Interviewer: The target is a bacterial DUF3253 domain-containing protein, possibly one domain of it: MTDPHAISATIDALLAERASGKTICPSEVARKLGGEAWRDLMQPVRDVAAERSDAGELEVTHRGEKVDPRNPGGPIRLGRPGGV

The starting design is a nanobody: EVQLLESGGGEVQPGGSLRLSCAASGFTFSSSYMSWYRQAPGKQREWVSTITPGGFTVYAESVKGRFTISRDNAKNTLYLQMSSLRAEDTAVYYCAKFVLIRSSSSSRYRLYGYWGQGTLVTVKP

Structure prediction before any mutation:
Amino acid sequence: MTDPHAISATIDALLAERASGKTICPSEVARKLGGEAWRDLMQPVRDVAAERSDAGELEVTHRGEKVDPRNPGGPIRLGRPGGV
Amino acid sequence: EVQLLESGGGEVQPGGSLRLSCAASGFTFSSSYMSWYRQAPGKQREWVSTITPGGFTVYAESVKGRFTISRDNAKNTLYLQMSSLRAEDTAVYYCAKFVLIRSSSSSRYRLYGYWGQGTLVTVKP
């Protein structure tokens, strides 16, 4: 099981590869870190994203709109705060 | 029994290099996520780097570009190559392995960390 700090740093690395305003999905993070075991990392990735969203460091959206990361109503995307 | 044994620490001048090693036993090393942490005097332990079973590496911003984590699965050994060392890199460095354990009381997962004894790196002023 990987370290939440490694998850958090991977989110930042993947977002840094994206143009301003672009997002990533949690499965990209999970697959990068977990390989074939990536499904086991899905909940840990969502947990880290929620904590960082609470801290204002990350924006969690569904269909382009900000959502509660713990009750999103569907698939989520992770982005930089304010879409930048 | 999980055992992690760090070595390779010592005194070095600013700008110098050191290579740390961590000998691992008591678990399947090749399928494990392995991390380095460090603790400077009077500070909380901080994450340095992680390597996945597949060889993907990730680093704390403060060490990116200067430190390289690697593993040798045949020797059950984790490495940290440190270069361009600075005074703020002075710390006890720990090898770490984490497992996820389920807390029956809360139905939540908790991280449990196995740590080595640490190896001291001192970057002289």
């Amino acid at each position: 099981m990987t370290d939440p700090h490694a998850i958090s740093a991977t989110i930042d690395a993947l977002l840094a590869e994206r143009a301003s305003g672009k997002t990533i999905c949690p499965s990209e993070v999970a697959r990068k870190l977990g390989g074939e075991a990536w499904r086991d990392l899905m909940q840990p990735v969502r947990d880290v994203a929620a904590e960082r969203s609470d801290a204002g460091e990350l924006e969690v959206t569904h269909r382009g709109e900000k959502v509660d990361p713990r009750n999103p109503g569907g698939p989520i995307r992770l982005g930089r705060p304010g879409g930048v | 029994e999980v055992q992690l044994l760090e070595s390779g620490g010592g005194e070095v001048q600013p700008g110098g290099s050191l290579r740390l090693s961590c000998a691992a036993s008591g678990f399947t090393f090749s399928s494990s996520y392995m991390s380095w942490y460090r603790q400077a005097p009077g500070k909380q332990r901080e994450w340095v780097s992680t390597i996945t079973p597949g060889g993907f590496t990730v680093y704390a911003e403060s060490v990116k570009g200067r430190f390289t984590i690697s593993r040798d699965n045949a020797k059950n050994t984790l490495y940290l190559q440190m270069s361009s060392l600075r005074a703020e890199d002075t710390a006890v460095y720990y090898c770490a392995k984490f497992v996820l354990i389920r807390s029956s009381s809360s139905s939540r997962y908790r991280l449990y960390g196995y740590w080595g004894q640490g190896t001291l790196v001192t970057v002289k002023p």

How does it sit?

Designer: Numbered sequentially along each chain, its CDR1 residue Y33 and CDR2 residues T52 and F56 gather around target L33. Binder W47, T50 and V58 cover the helix around target A6, while framework Y37 hydrogen-bonds to target D3 and H5. In CDR3, F98, L100 and L111 meet the target's N-terminal stretch. All structures and binding effects here are computed, and would take experiments to confirm.

Interviewer: What does F to H at position 98 do?

Designer: It is predicted to bind far worse. The phenylalanine rests against target D3, whereas the histidine variant has no reliable pose, leaving the cause unclear.

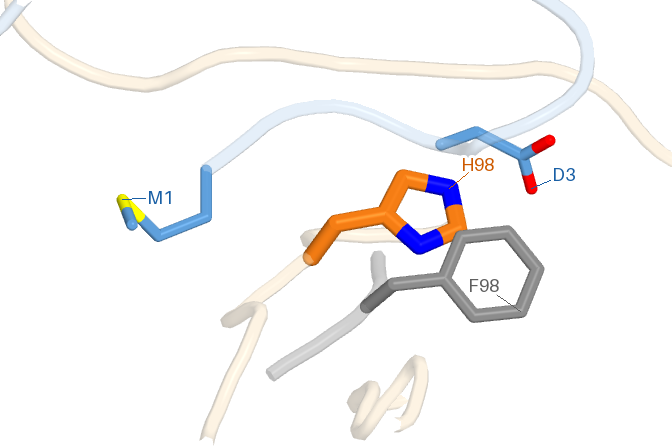
F to H at position 98 near target M1 and D3, with the old side chain gray, the new orange and target residues blue. Here and below, any dashes link polar atoms that lie close in one sampled model; a bond that most other predictions lack is treated as absent in the text.

Interviewer: And S to M at position 35, in CDR1?

Designer: That is computed to be strongly unfavorable. Serine only grazes target D3, and no convincing pose emerges with methionine, which may lack room. The starting design stays.

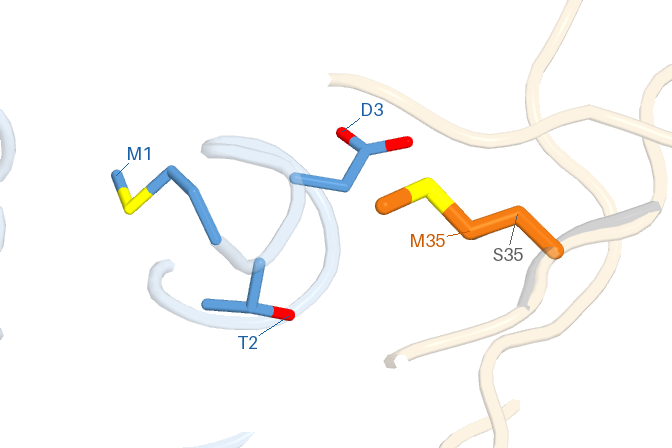
S to M at position 35, overlaid on the earlier pose, with target M1, T2 and D3.

Interviewer: What about T to A at position 52?

Designer: It is predicted to bind better and becomes the current lead. Alanine keeps the contact with target L33, but the pose shifts, perhaps because the side chain is smaller. Binder Y33 trades target M1, T2 and a backbone hydrogen bond with L33 for target L41, while binder P53 reaches target G34.

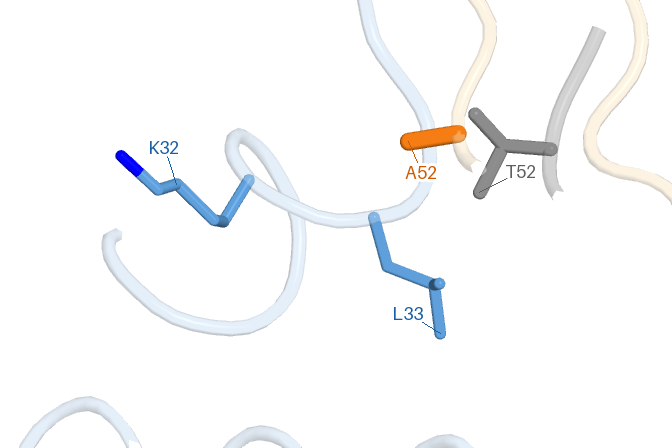
T to A at position 52, with target K32 and L33.

Interviewer: How does F to Y at position 98 compare with that lead?

Designer: It is far inferior by the score. Tyrosine adds only a hydroxyl to the ring beside target D3, yet leaves no dependable pose to explain the drop.

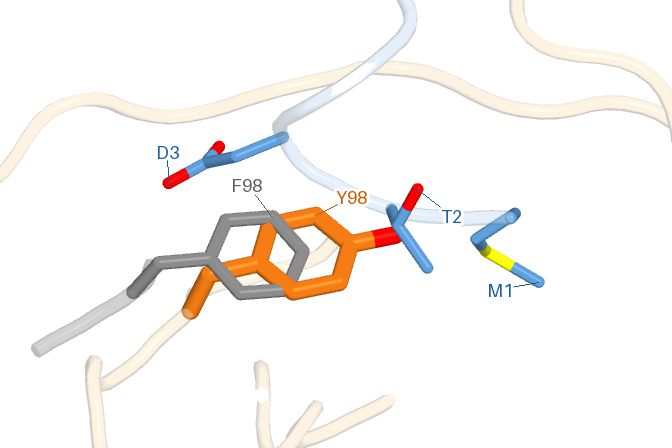
F to Y at position 98, with target M1, T2 and D3.

Interviewer: Suppose F to W at position 98 comes with L to W at position 100?

Designer: The pair is predicted to be severely damaging. In the current lead, F98 meets target D3, and L100 meets target D40 and P44. The variant cannot be placed confidently. Crowding is plausible, but neither substitution can be blamed alone.

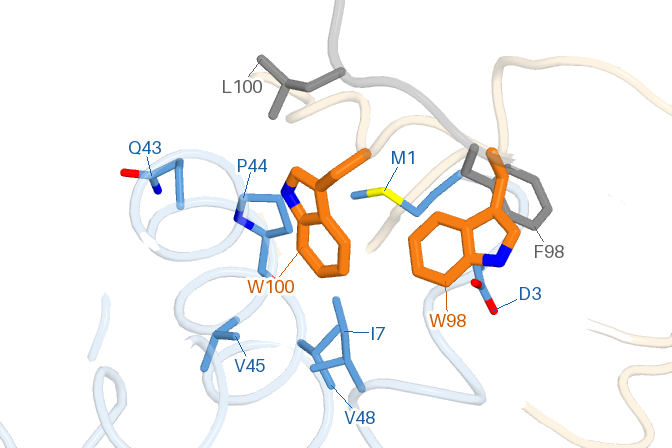
F to W at position 98 and L to W at position 100, overlaid on the earlier pose, near target D3, I7 and P44.

Interviewer: And F to N at position 98, with Y to M at position 109 in CDR3?

Designer: Together they are predicted to be tolerated, with little change, and neither is kept. N98 loses steady contact with the target. Y109 lies against target Q43, P44 and D47, hydrogen-bonding to D47, which M109 merely brushes. The contacts don't explain why these losses cost so little.

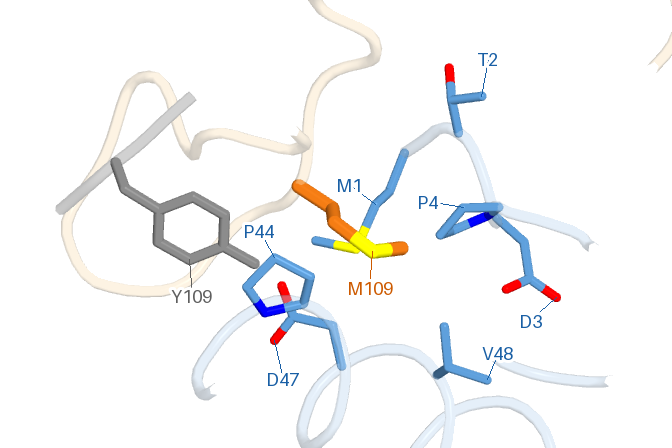
Y to M at position 109, with the old binder overlaid on the new pose, near target P44, D47 and V48.

Interviewer: What happens with L to W at position 111?

Designer: This variant is predicted to bind more tightly and takes the lead. Leucine touches target M1, while tryptophan reaches target L41 and P44. Its broad ring probably covers more of that nonpolar surface.

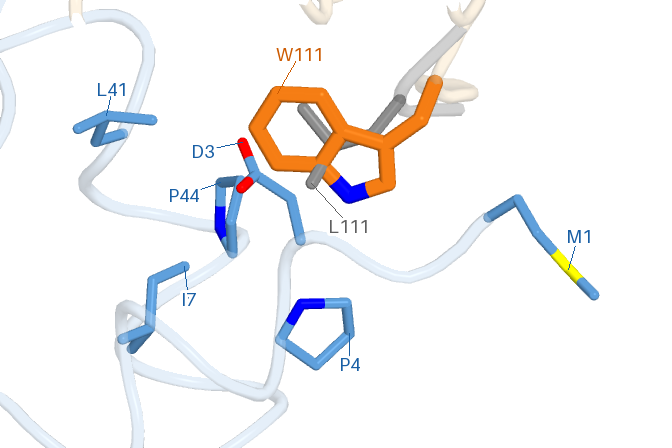
L to W at position 111, with target M1, L41 and P44.

Interviewer: And A to W at position 52?

Designer: That is computed to be highly unfavorable. Alanine fits against target L33, and tryptophan yields no trustworthy pose, suggesting too little space for it.

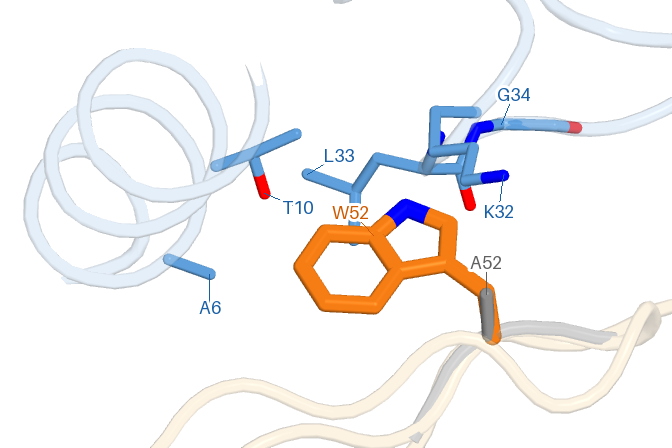
A to W at position 52, overlaid on the earlier pose, near target K32, L33 and G34.

Interviewer: How about Y to M at position 33 with F to I at position 98?

Designer: The combination is predicted to be advantageous, and both carry forward. M33 keeps tyrosine's contact with target L33 but drops the one with D3, which I98 still meets. Binder V58 gains target T10, and binder W111 gains target I7. Replacing the rings may let the surfaces settle together, though this round cannot divide the credit.

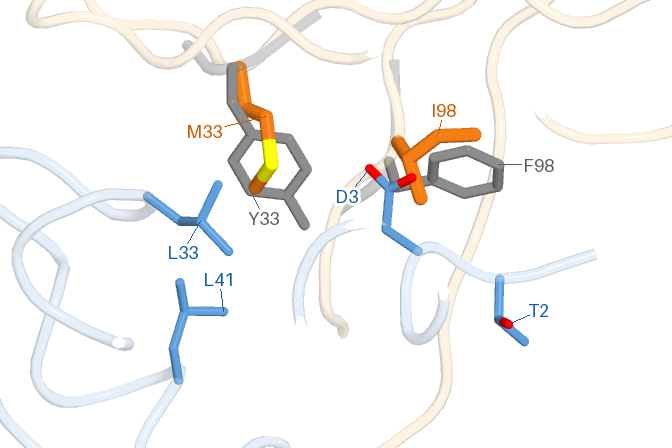
Y to M at position 33 and F to I at position 98, with target T2, D3, L33 and L41.

Interviewer: What does W to Q at position 111 do?

Designer: It is predicted to bind more weakly. Tryptophan now spans target T2, D3, P4, I7 and P44, whereas glutamine only skims the first three target residues, presumably too small and polar to fill in. Hydrogen bonds from binder Y37 to the target T2 backbone and binder Y109 to target D47 also disappear, as does framework W115's contact with target M1.

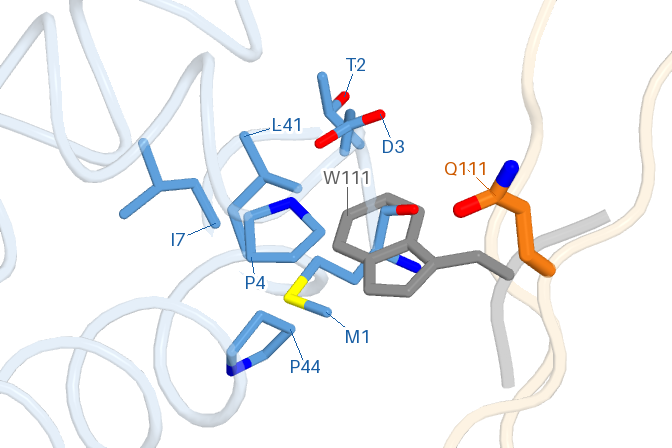
W to Q at position 111, near target T2, D3, P4, I7 and P44.

Interviewer: And R to T at position 102, in CDR3?

Designer: It is computed to be about neutral, so the current lead stands. Arginine hardly reaches target D40 and threonine makes no lasting contact, consistent with a peripheral position. Binder W115 loses target M1 here too, apparently at little cost.

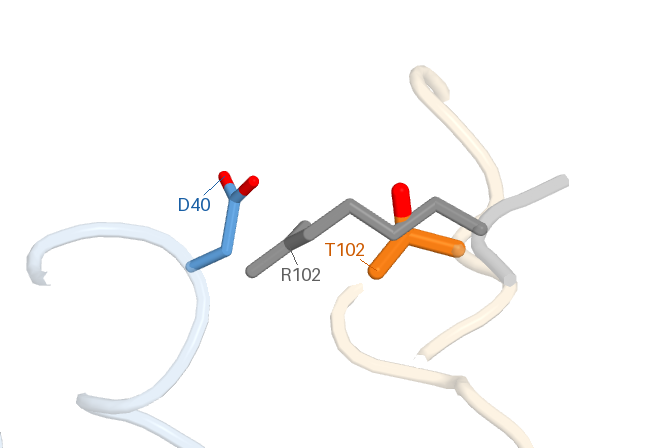
R to T at position 102, with target D40.

Interviewer: What of Y to W at position 109?

Designer: It is inferior by the score. Tryptophan keeps target Q43 but loses P44 and D47, hydrogen bond included. The larger ring seems a poorer match for this helix.

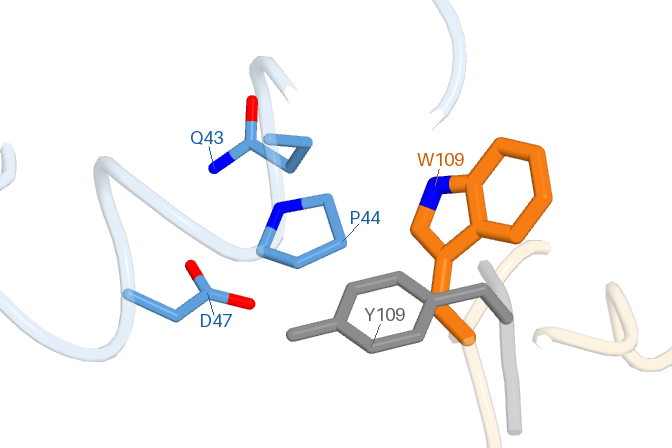
Y to W at position 109, with target Q43, P44 and D47.

Interviewer: And Y to K at position 109?

Designer: Lysine is predicted to bind worse. It forms a salt bridge with target D40 but gives up all of tyrosine's contacts, and binder W115 leaves target M1. The charge pair apparently does not compensate.

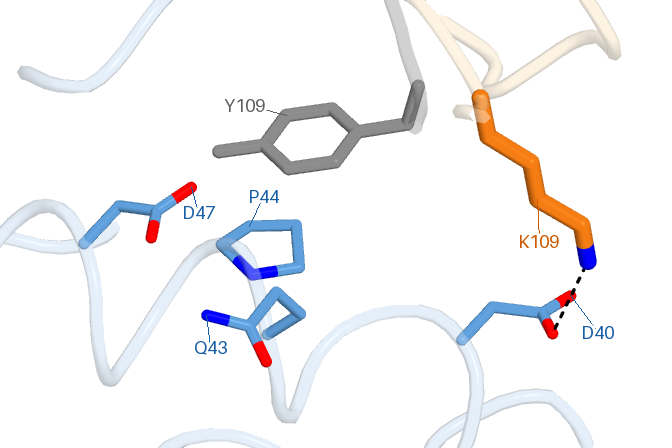
Y to K at position 109, with target D40, Q43, P44 and D47.

Interviewer: How does F to H at position 56 fare with Y to I at position 109?

Designer: That round is predicted to be very damaging. H56 retains target K32 and L33 but loses T10, while I109 holds only target P44. Two patches thin out at once, and their shares of the loss cannot be separated. Binder W115 also loses target M1.

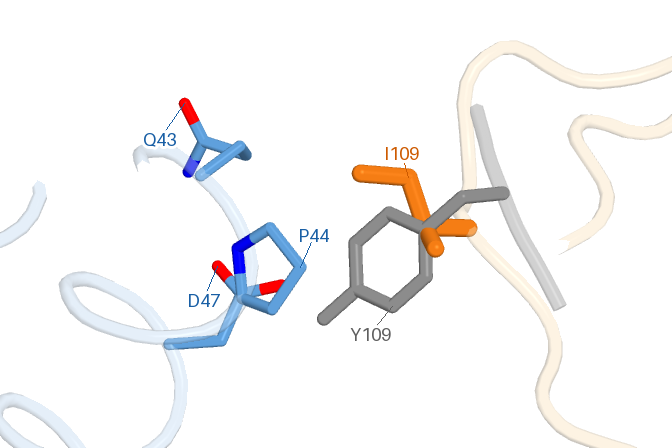
Y to I at position 109, with target Q43, P44 and D47.

Interviewer: What about A to T at position 52?

Designer: Restoring threonine is computed to be unfavorable. It still touches target L33, but binder L100 loses target P44, hinting that extra bulk here affects how CDR3 sits.

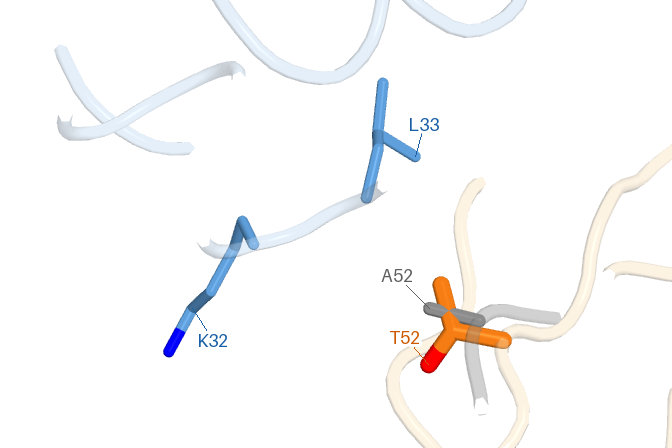
A to T at position 52, with target K32 and L33.

Interviewer: And A to V at position 52?

Designer: Valine is predicted to bind more weakly, although it keeps target L33 and binder R102 gains target D40. Since valine resembles threonine without the hydroxyl, size is a likelier problem than polarity.

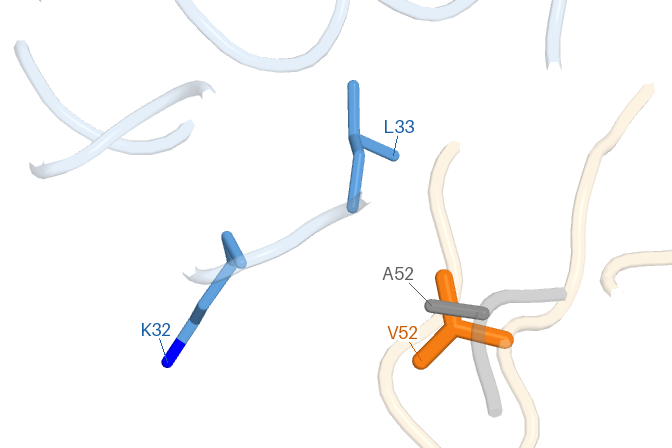
A to V at position 52, with target K32 and L33.

Interviewer: Which design ranks highest overall?

Designer: The one carrying M33, A52, I98 and W111, predicted to bind far better than the start through a confidently modelled interface: EVQLLESGGGEVQPGGSLRLSCAASGFTFSSSMMSWYRQAPGKQREWVSTIAPGGFTVYAESVKGRFTISRDNAKNTLYLQMSSLRAEDTAVYYCAKIVLIRSSSSSRYRWYGYWGQGTLVTVKP

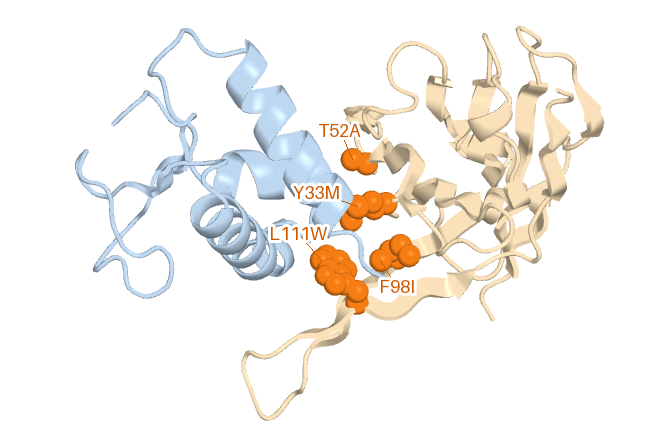
The final complex, with the target pale blue, the binder pale orange and side chains that differ from the start as orange spheres.

Interviewer: So what does this target want from a binder?

Designer: Around target L33, the predictions favor a small alanine at binder position 52, alongside nonpolar M33 and F56. Binder W47, T50 and V58 cover the helix around target A6, while binder S35 and Y37 offer hydroxyls to target D3.

In CDR3, they favor tryptophan at 111, bridging the target's N-terminal stretch and P44, and tyrosine at 109, combining packing with a hydrogen bond to target D47, although methionine there is tolerated alongside N98. Isoleucine suits position 98, at least when paired with M33.

They disfavor larger side chains at binder position 52, methionine at 35, histidine or tyrosine at 98, glutamine at 111, and tryptophan or lysine at 109, as well as the pairs W98 with W100 and H56 with I109.